Client: The site I want to cover on FliT, a flagellar protein from Halomonadaceae, mixes greasy leucines, isoleucines and valines with charged arginines and aspartates. How does a small helical binder bury the former without depriving the latter of water or a partner?

The target sequence is: MSASTTAHGQSSQQALLENYETLLSRVEYMHELANAEQWAELIDQRTSYVVLVEQLRELDATVVLDVPAQQRKAELLESILEHDVDIRRHLLARRDELGKLIGVTQRQRDLHRAYAPQQNAAASYSSDDTGSTEST

The starting minibinder, 63 residues long, is: SLRERLRALLAEYARLVASGKASRETILRYERELIEMALRLVDMAERAIERRYGGIPGYRRRR

Modelled complex:
């Protein structure tokens, strides 16, 4: 009886939508971590999130959604991706900030080298540990 | 893989921070690499979602 697959579709739809709700909750948490600048925890959560996205793709391929469920899925996806846009914005801003901080450190080494002969650099650079402690 | 490399880098970063012995510049460079890899993970997830759901009207990847 091929109609039994159709009768099963409602519970399969609900399971799929619950997985999308879970994905939204995870990305909302990661967005909070980005706002709080908790980068290490954000990154850890991100590695798990990628696995959830892949698992959800596999589940979605097996489920047929009716029109209301398709609309709900689209709403969830839009929210998920809007949070990811903001997370990306935070990560890009942090990357730019780190580039500036690293550049300041390099310029300080360059100025130190310009004012002091080579003998001065070794003691000063141990705390910086950049692989190039002499500003060259 | 990217995920494996990221987990290893994250573990090393945590160890260096907890030790209190790594230089400021070393910490900054590790963090920068972590951020670069996190950006790649964001791209991977977005592409996976778009690949499955490309063509949905009104769907936006970024603002």
């Amino acid at each position: 009886m091929s109609a039994s697959t159709t009768a099963h579709g409602q519970s399969s739809q609900q399971a799929l939508l619950e997985n999308y709700e879970t994905l939204l909750s995870r990305v909302e948490y990661m967005h909070e971590l980005a706002n709080a600048e908790q980068w290490a925890e954000l990154i850890d959560q991100r590695t798990s999130y990628v696995v959830l996205v892949e698992q959800l793709r596999e589940l979605d391929a097996t489920v047929v959604l009716d029109v209301p469920a398709q609309q709900r899925k689209a709403e969830l996806l839009e929210s998920i991706l809007e949070h990811d846009v903001d997370i990306r914005r935070h990560l890009l801003a942090r990357r730019d900030e780190l580039g500036k901080l690293i550049g300041v450190t390099q310029r300080q080494r360059d100025l130190h080298r310009a004012y002091a002969p080579q003998q001065n650099a070794a003691a000063s650079y141990s705390s910086d540990d950049t692989g190039s402690t002499e500003s060259t | 893989s990217l995920r494996e490399r990221l987990r290893a880098l994250l573990a090393e970063y945590a160890r260096l921070v907890a030790s209190g012995k790594a230089s400021r510049e070393t910490i900054l460079r590790y963090e920068r690499e972590l951020i670069e890899m996190a950006l790649r993970l964001v791209d991977m997830a977005e592409r996976a979602i778009e690949r499955r759901y490309g063509g949905i009207p009104g769907y936006r990847r970024r603002r």

Consultant: We can judge that by comparing each variant with the parent, the leading design at that point. Every structure and outcome here is computed, and none is measured. The binder's second helix lies along the target's helices, flanked by its first helix and a C-terminal loop.

Client: What does Arg51Glu do in the second helix?

Consultant: Predicted binding is about the same. Binder Arg51 sits near target Arg57, a potentially repulsive pairing. Glutamate removes that pairing but finds no lasting partner of its own. The starting design remains the parent.

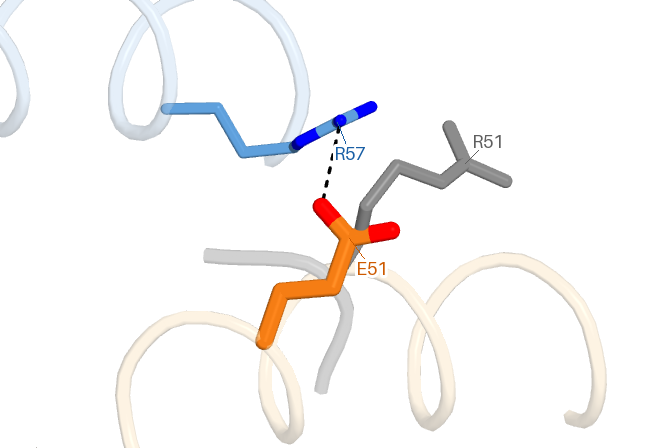
Arg51Glu beside target Arg57, with the old side chain in gray, the new in orange and target residues in blue. The close-ups each come from a single predicted structure, whose polar contacts are dashed; some don't hold up in repeat predictions, and the text doesn't count them.

Client: And Leu39Phe, midway along that helix?

Consultant: This variant is predicted to bind worse and is dropped. The leucine rests against target Arg88, Leu91, Leu92 and Arg95. With phenylalanine, the binder cannot be placed reliably, so a poor fit for the rigid ring is only an inference.

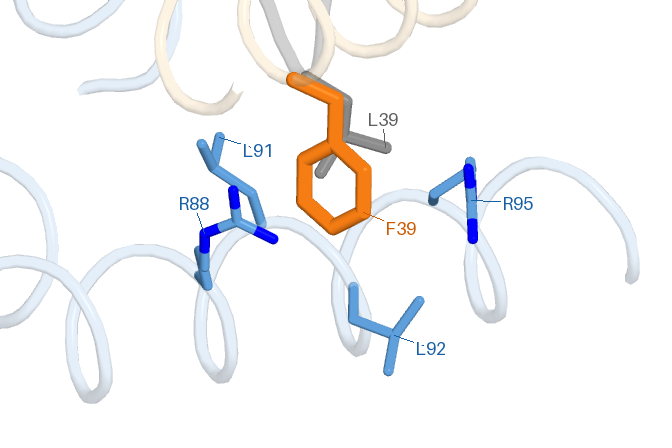
Leu39Phe with target Arg88, Leu91, Leu92 and Arg95.

Client: What about Ile35Val, one turn earlier?

Consultant: Predicted affinity hardly moves, so the parent stays. Isoleucine touches target Trp39, Leu91, Arg94 and Arg95. Valine, one carbon smaller, keeps Leu91 and Arg95, while binder Leu34 picks up target Ile43. Either branched side chain seems adequate.

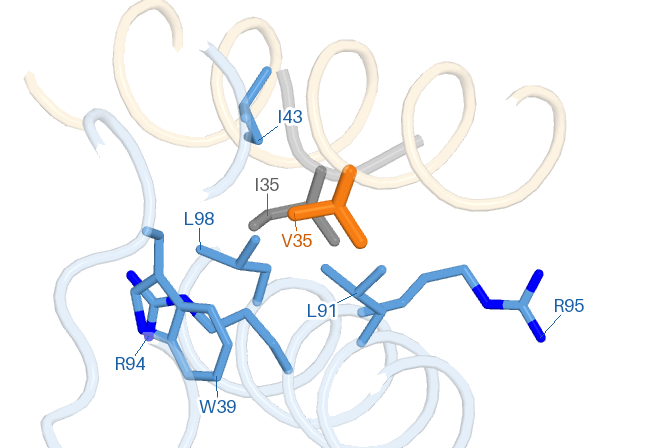
Ile35Val among target Trp39, Ile43, Leu91, Arg94 and Arg95.

Client: How does Ala48Ile fare, farther along the second helix?

Consultant: Predicted binding is stronger, and this becomes the parent. Alanine only grazes target Val53, Glu54 and Arg57, whereas isoleucine settles against Val53 and Arg57. It probably fills spare room, and arginine can be a packing partner because its charged tip sits on a hydrocarbon stem.

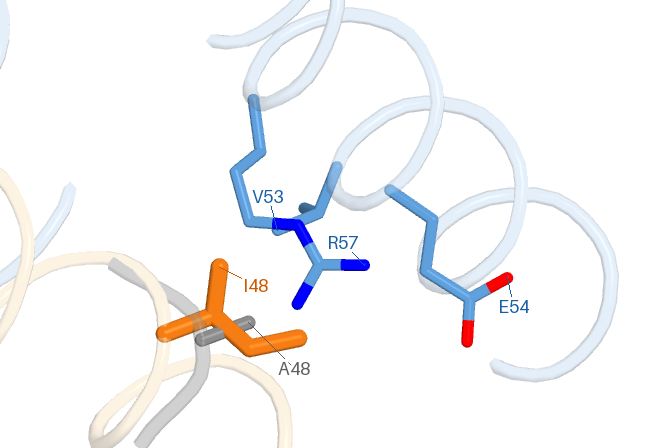
Ala48Ile facing target Val53, Glu54 and Arg57.

Client: Suppose Ile35Phe comes with Asp43Asn?

Consultant: Predicted affinity falls sharply, and neither is kept. In the parent, binder Ile35 nestles by target Trp39 and Leu91, and binder Asp43 forms a salt bridge with target Arg88. The variant has no dependable bound arrangement. Crowding by the ring, loss of the charge, or both could be responsible.

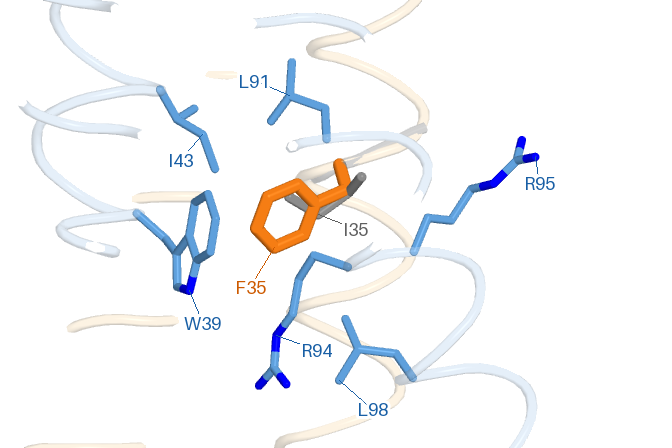
Ile35Phe with target Trp39, Ile43, Leu91, Arg94 and Arg95.

Client: What of Glu36Asp with Ala38Met, both in the second helix?

Consultant: The pair is predicted to bind worse and is set aside. Aspartate forms a salt bridge with target Arg95, where glutamate simply packed. Methionine keeps alanine's contact with target Leu91 and adds Leu42, Ile43 and Arg46. However, binder residues 52, 53 and 56 each lose a contact, so the local gains may disturb the fit farther along.

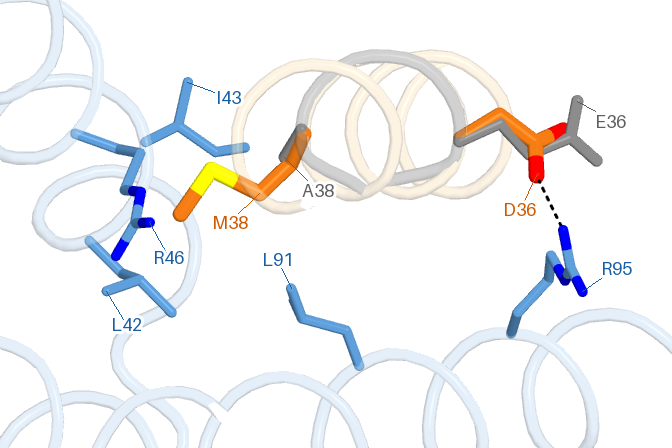
Glu36Asp and Ala38Met near target Ile43, Arg46, Leu91 and Arg95, with the old binder overlaid on the new pose.

Client: And Ala38Phe alone?

Consultant: Predicted binding is far weaker, so alanine stays. Its methyl group lies against target Leu91, and the ring leaves the binder's placement uncertain. Together with the methionine variant, this suggests little room at binder position 38.

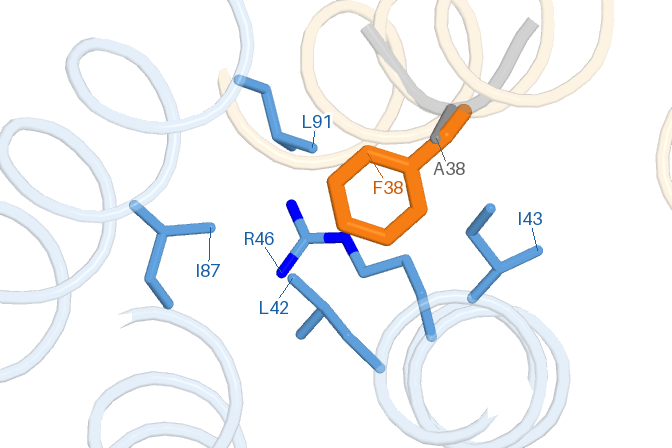
Ala38Phe among target Leu42, Ile43, Arg46, Ile87 and Leu91.

Client: What happens with Arg3Ala in the first helix, plus Ile35Val?

Consultant: Predicted affinity rises, and both enter the parent. Binder Arg3 lay against target Val50 and Val51, while alanine meets Thr47 instead. The new valine again holds target Leu91 and Arg95. Since Ile35Val alone was neutral in an earlier parent, Arg3Ala is the likelier contributor, perhaps by taking a bulky charge off a nonpolar patch, but no variant isolates it.

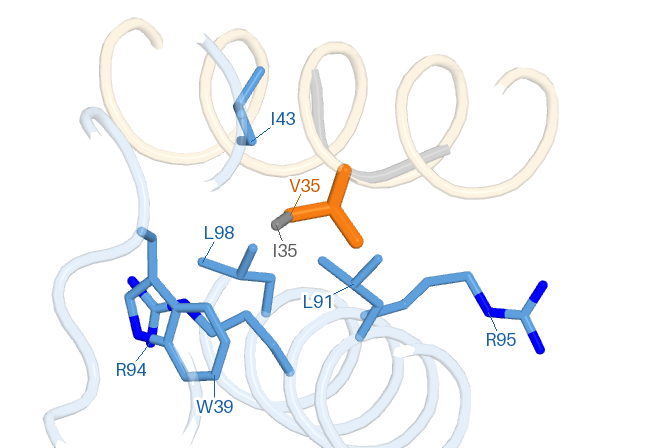
Ile35Val beside target Trp39, Ile43, Leu91, Arg94 and Arg95.

Client: How about Leu28Met, early in the second helix?

Consultant: It is predicted to bind far worse, and leucine is retained. Leucine covers target Leu101 and Ile102; methionine touches both and adds Leu98. The contacts do not explain so large a loss, though the branched, less flexible shape of leucine may matter.

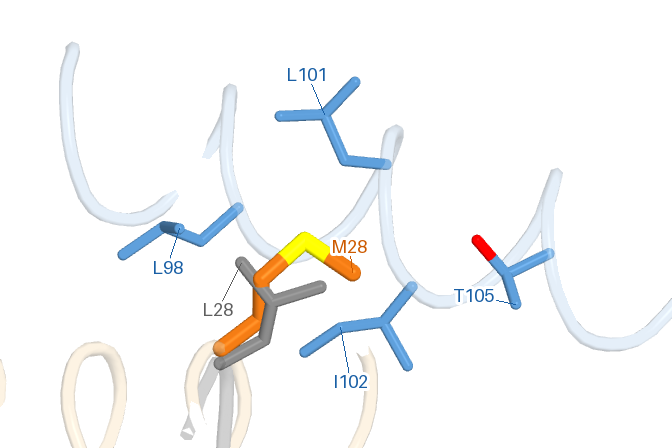
Leu28Met against target Leu98, Leu101, Ile102 and Thr105.

Client: What about Arg7Asn in the first helix with Pro57Asn in the loop?

Consultant: Predicted binding weakens, so the parent stands. Binder Arg7 makes a salt bridge with target Asp44 and hydrogen bonds to Thr47 and Ser48, whereas the shorter, neutral asparagine merely brushes Asp44. Binder position 57 has no stable contact either way. The lost polar links are a plausible cause, although removing proline could also loosen the loop.

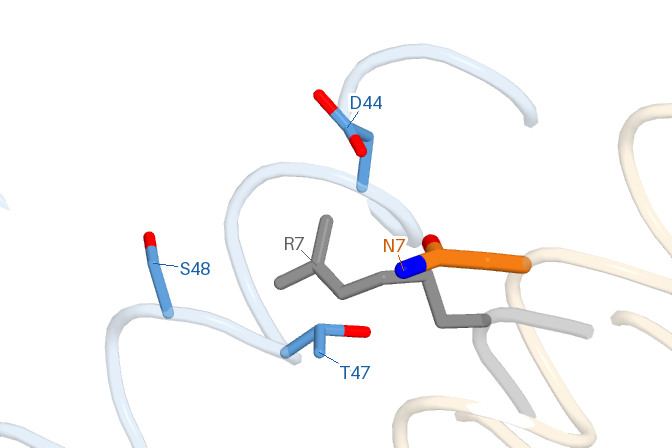
Arg7Asn with target Asp44, Thr47 and Ser48.

Client: Does Arg62Gly, near the binder's tail, matter?

Consultant: Predicted affinity is essentially unchanged, and the substitution is not adopted. Arginine only skims target Glu78, and glycine has no regular partner, so there appears to be little to lose.

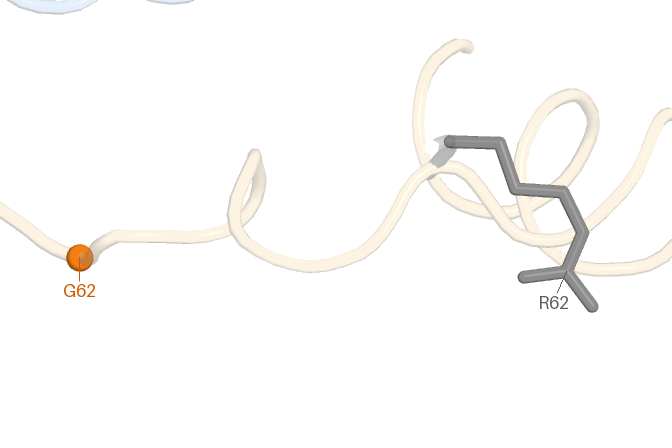
Arg62Gly, with the old binder overlaid on the new pose and no target residue near enough to draw.

Client: And Ala45Phe, back in the second helix?

Consultant: Predicted affinity drops steeply, so alanine remains. It sits against target Val53, while phenylalanine also reaches Tyr49, Ile80, Leu81 and Asp84. The ring may wedge into a space that is already snug, or screen Asp84 from water. Touching more residues need not mean fitting them well.

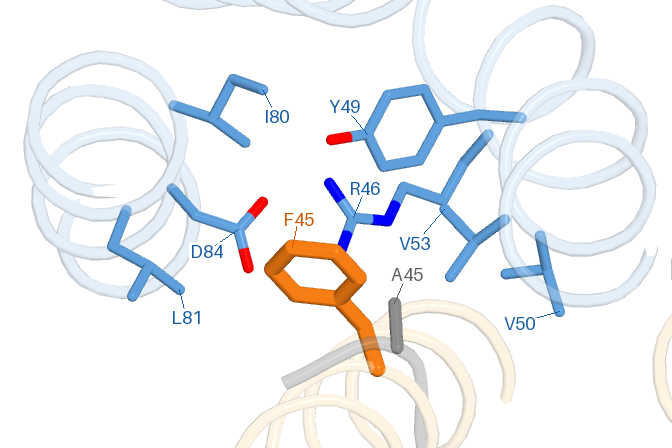
Ala45Phe among target Tyr49, Val53, Ile80, Leu81 and Asp84.

Client: What do Leu34Ile and Ile49Ser do together on that helix?

Consultant: They make predicted binding much weaker and are discarded. Binder residue 34 touches target Ile43 in either form, but the small, polar serine gives up the hold that Ile49 had on target Leu81. Binder Ala3, Ala38 and Tyr53 also lose contacts. Lost nonpolar cover is a reasonable explanation, though the two substitutions cannot be separated.

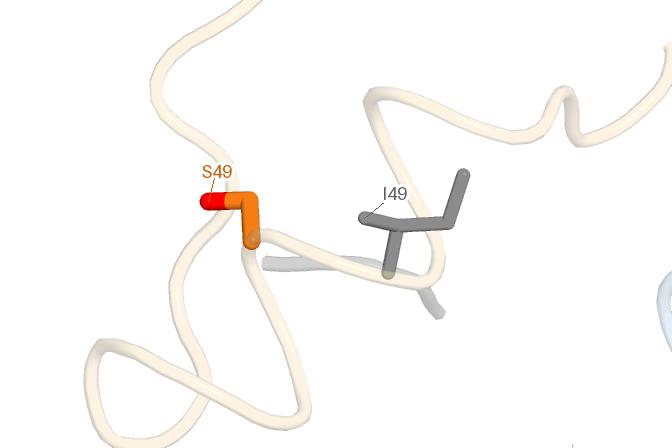
Ile49Ser, with the old binder superimposed on the new pose and no target residue within drawing range.

Client: How does the loop take Pro57Tyr with Arg60Gln?

Consultant: That variant is predicted to bind worse and is not carried forward. Tyrosine reaches target Leu77, where proline had no settled contact, and binder position 60 stays unengaged. These contacts leave the decline unexplained; a change in loop shape is one possibility.

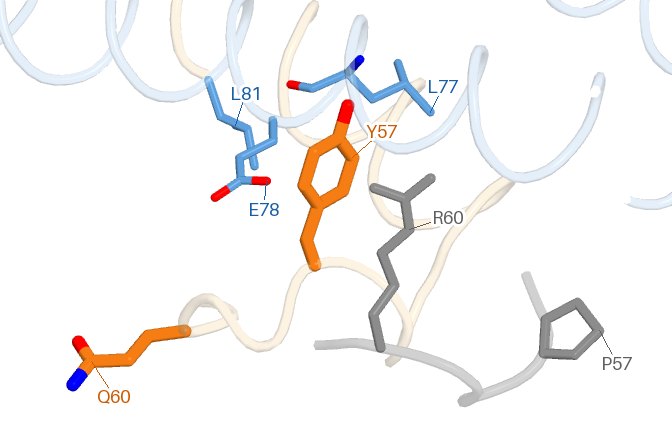
Pro57Tyr and Arg60Gln near target Leu77, Glu78 and Leu81, with the old binder overlaid on the new pose.

Client: What about Arg52Ile, toward the end of the second helix?

Consultant: Predicted binding is far stronger, making this the parent. Arginine hardly engages target Arg57 and Ala61, whereas isoleucine packs against Arg57. Elsewhere, binder Glu50 gains target Leu81, binder Tyr59 gains target Ala74, and binder Arg51 no longer sits close to target Arg57. A nonpolar neighbor probably suits that target arginine better than another positive charge does.

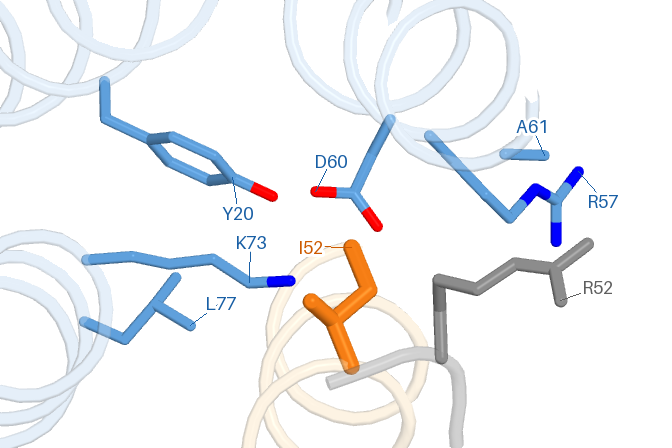
Arg52Ile with target Tyr20, Arg57, Asp60, Ala61, Lys73 and Leu77.

Client: And Val42Tyr with Glu50Tyr, on the same helix?

Consultant: Predicted affinity falls a long way, and both are left behind. Binder Tyr42 keeps valine's partners, target Arg46 and Arg88, and adds Asp84, Ile87 and a backbone hydrogen bond with Arg46. Binder Tyr50 touches target Leu81 as glutamate did, while binder Ile49 loses target Leu77. The rings may unsettle the helix's seating, but neither can be singled out.

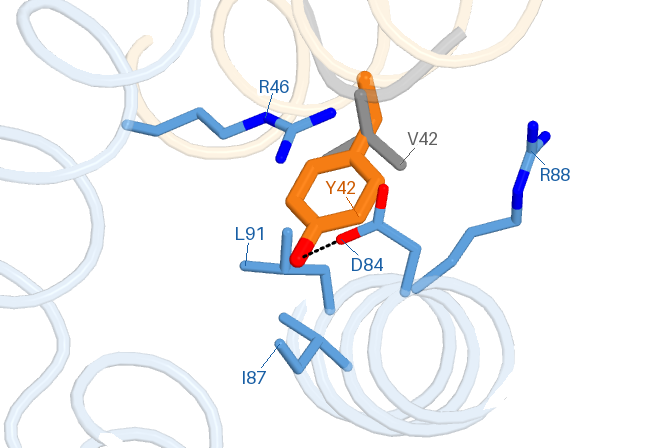
Val42Tyr among target Arg46, Asp84, Ile87, Arg88 and Leu91.

Client: What if that helix carries Arg32Tyr and Val42Met?

Consultant: Predicted binding stays level, so the parent is unchanged. Tyrosine keeps arginine's contacts with target Leu98 and Ile102 and adds Arg95 and Gly99. Methionine reaches the same target residues as Tyr42 did. Binder position 42 may therefore accept a larger side chain if it is flexible, although opposing effects could be cancelling.

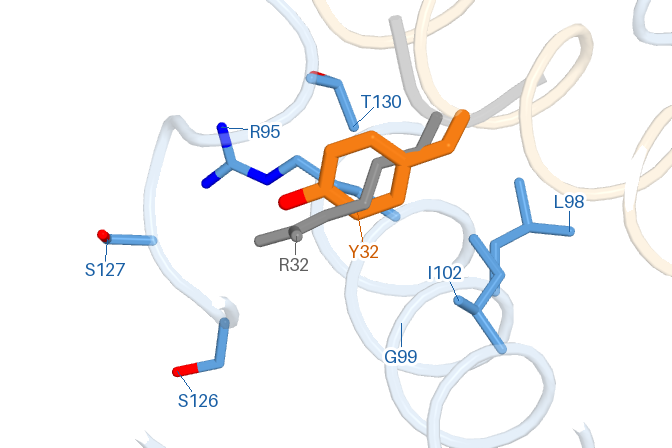
Arg32Tyr beside target Arg95, Leu98, Gly99 and Ile102.

Client: What does Asp43Leu do?

Consultant: The variant is predicted to bind about equally well, and aspartate stays. The salt bridge to target Arg88 gives way to a glancing touch, and binder Glu46 comes up against the similarly charged target Asp84. The bridge seems dispensable, which hints that the ring was the greater problem when Ile35Phe accompanied Asp43Asn.

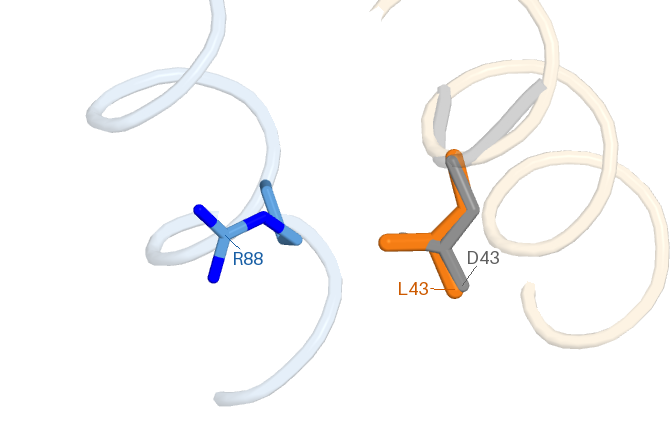
Asp43Leu next to target Arg88.

Client: And Leu39Ile?

Consultant: Predicted affinity holds steady, and the parent keeps leucine. Both isomers contact target Leu91, Leu92 and Arg95, and binder Ala38 regains target Leu91. Given the phenylalanine result, this position appears to prefer a medium aliphatic side chain, wherever it branches.

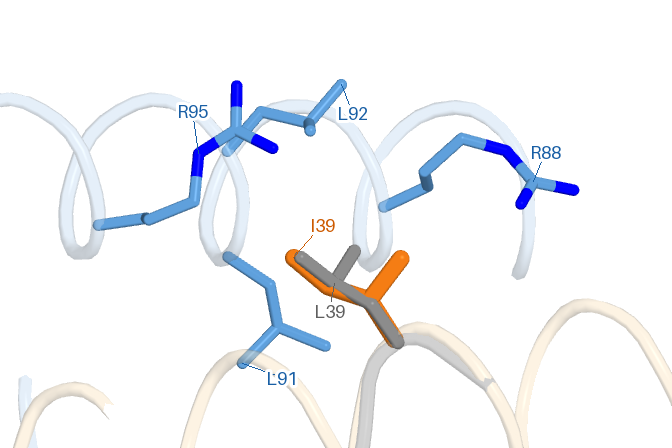
Leu39Ile with target Arg88, Leu91, Leu92 and Arg95.

Client: Which design comes out best overall?

Consultant: The one carrying Arg3Ala, Ile35Val, Ala48Ile and Arg52Ile. It is predicted to bind far better than the start, and its interface is modelled with confidence.

Its sequence is: SLAERLRALLAEYARLVASGKASRETILRYERELVEMALRLVDMAERIIERIYGGIPGYRRRR

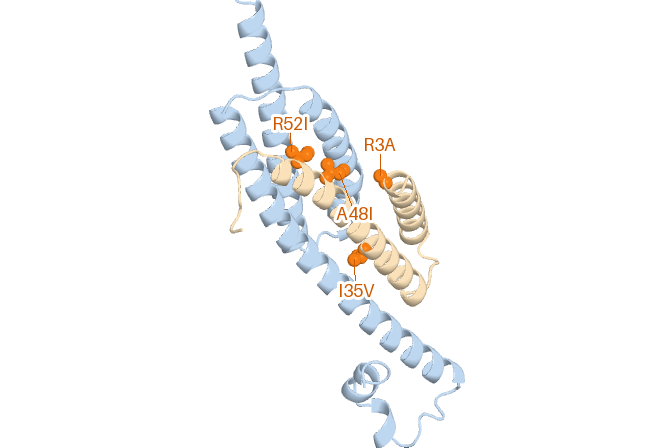
The whole final complex, with the target pale blue, the binder pale orange and side chains that differ from the start as orange spheres.

Client: So what does this target want from a binder?

Consultant: The predictions favor a helix with a closely fitted aliphatic face. The clearest gains come from isoleucines at binder positions 48 and 52, which together cover target Val53 and Arg57. Along the same face, they favor Leu28 against target Leu101 and Ile102, valine or isoleucine at 35, and leucine or isoleucine at 39, the latter two positions meeting target Leu91 and Arg95.

With less certainty, because the evidence comes from paired substitutions, they favor binder Ala3, valine or methionine at 42, Ile49 against target Leu81, and binder Arg7 near target Thr47. Binder Glu25, Glu31 and Asp43 pair with target Arg109, Arg94 and Arg88, respectively, though the first two are never varied and the third appears replaceable.

Predicted binding is best served by keeping alanine at binder positions 38 and 45, and by avoiding methionine at 28 and phenylalanine at 38, 39, 45 and probably 35. Added bulk seems to help only where the target leaves room for it.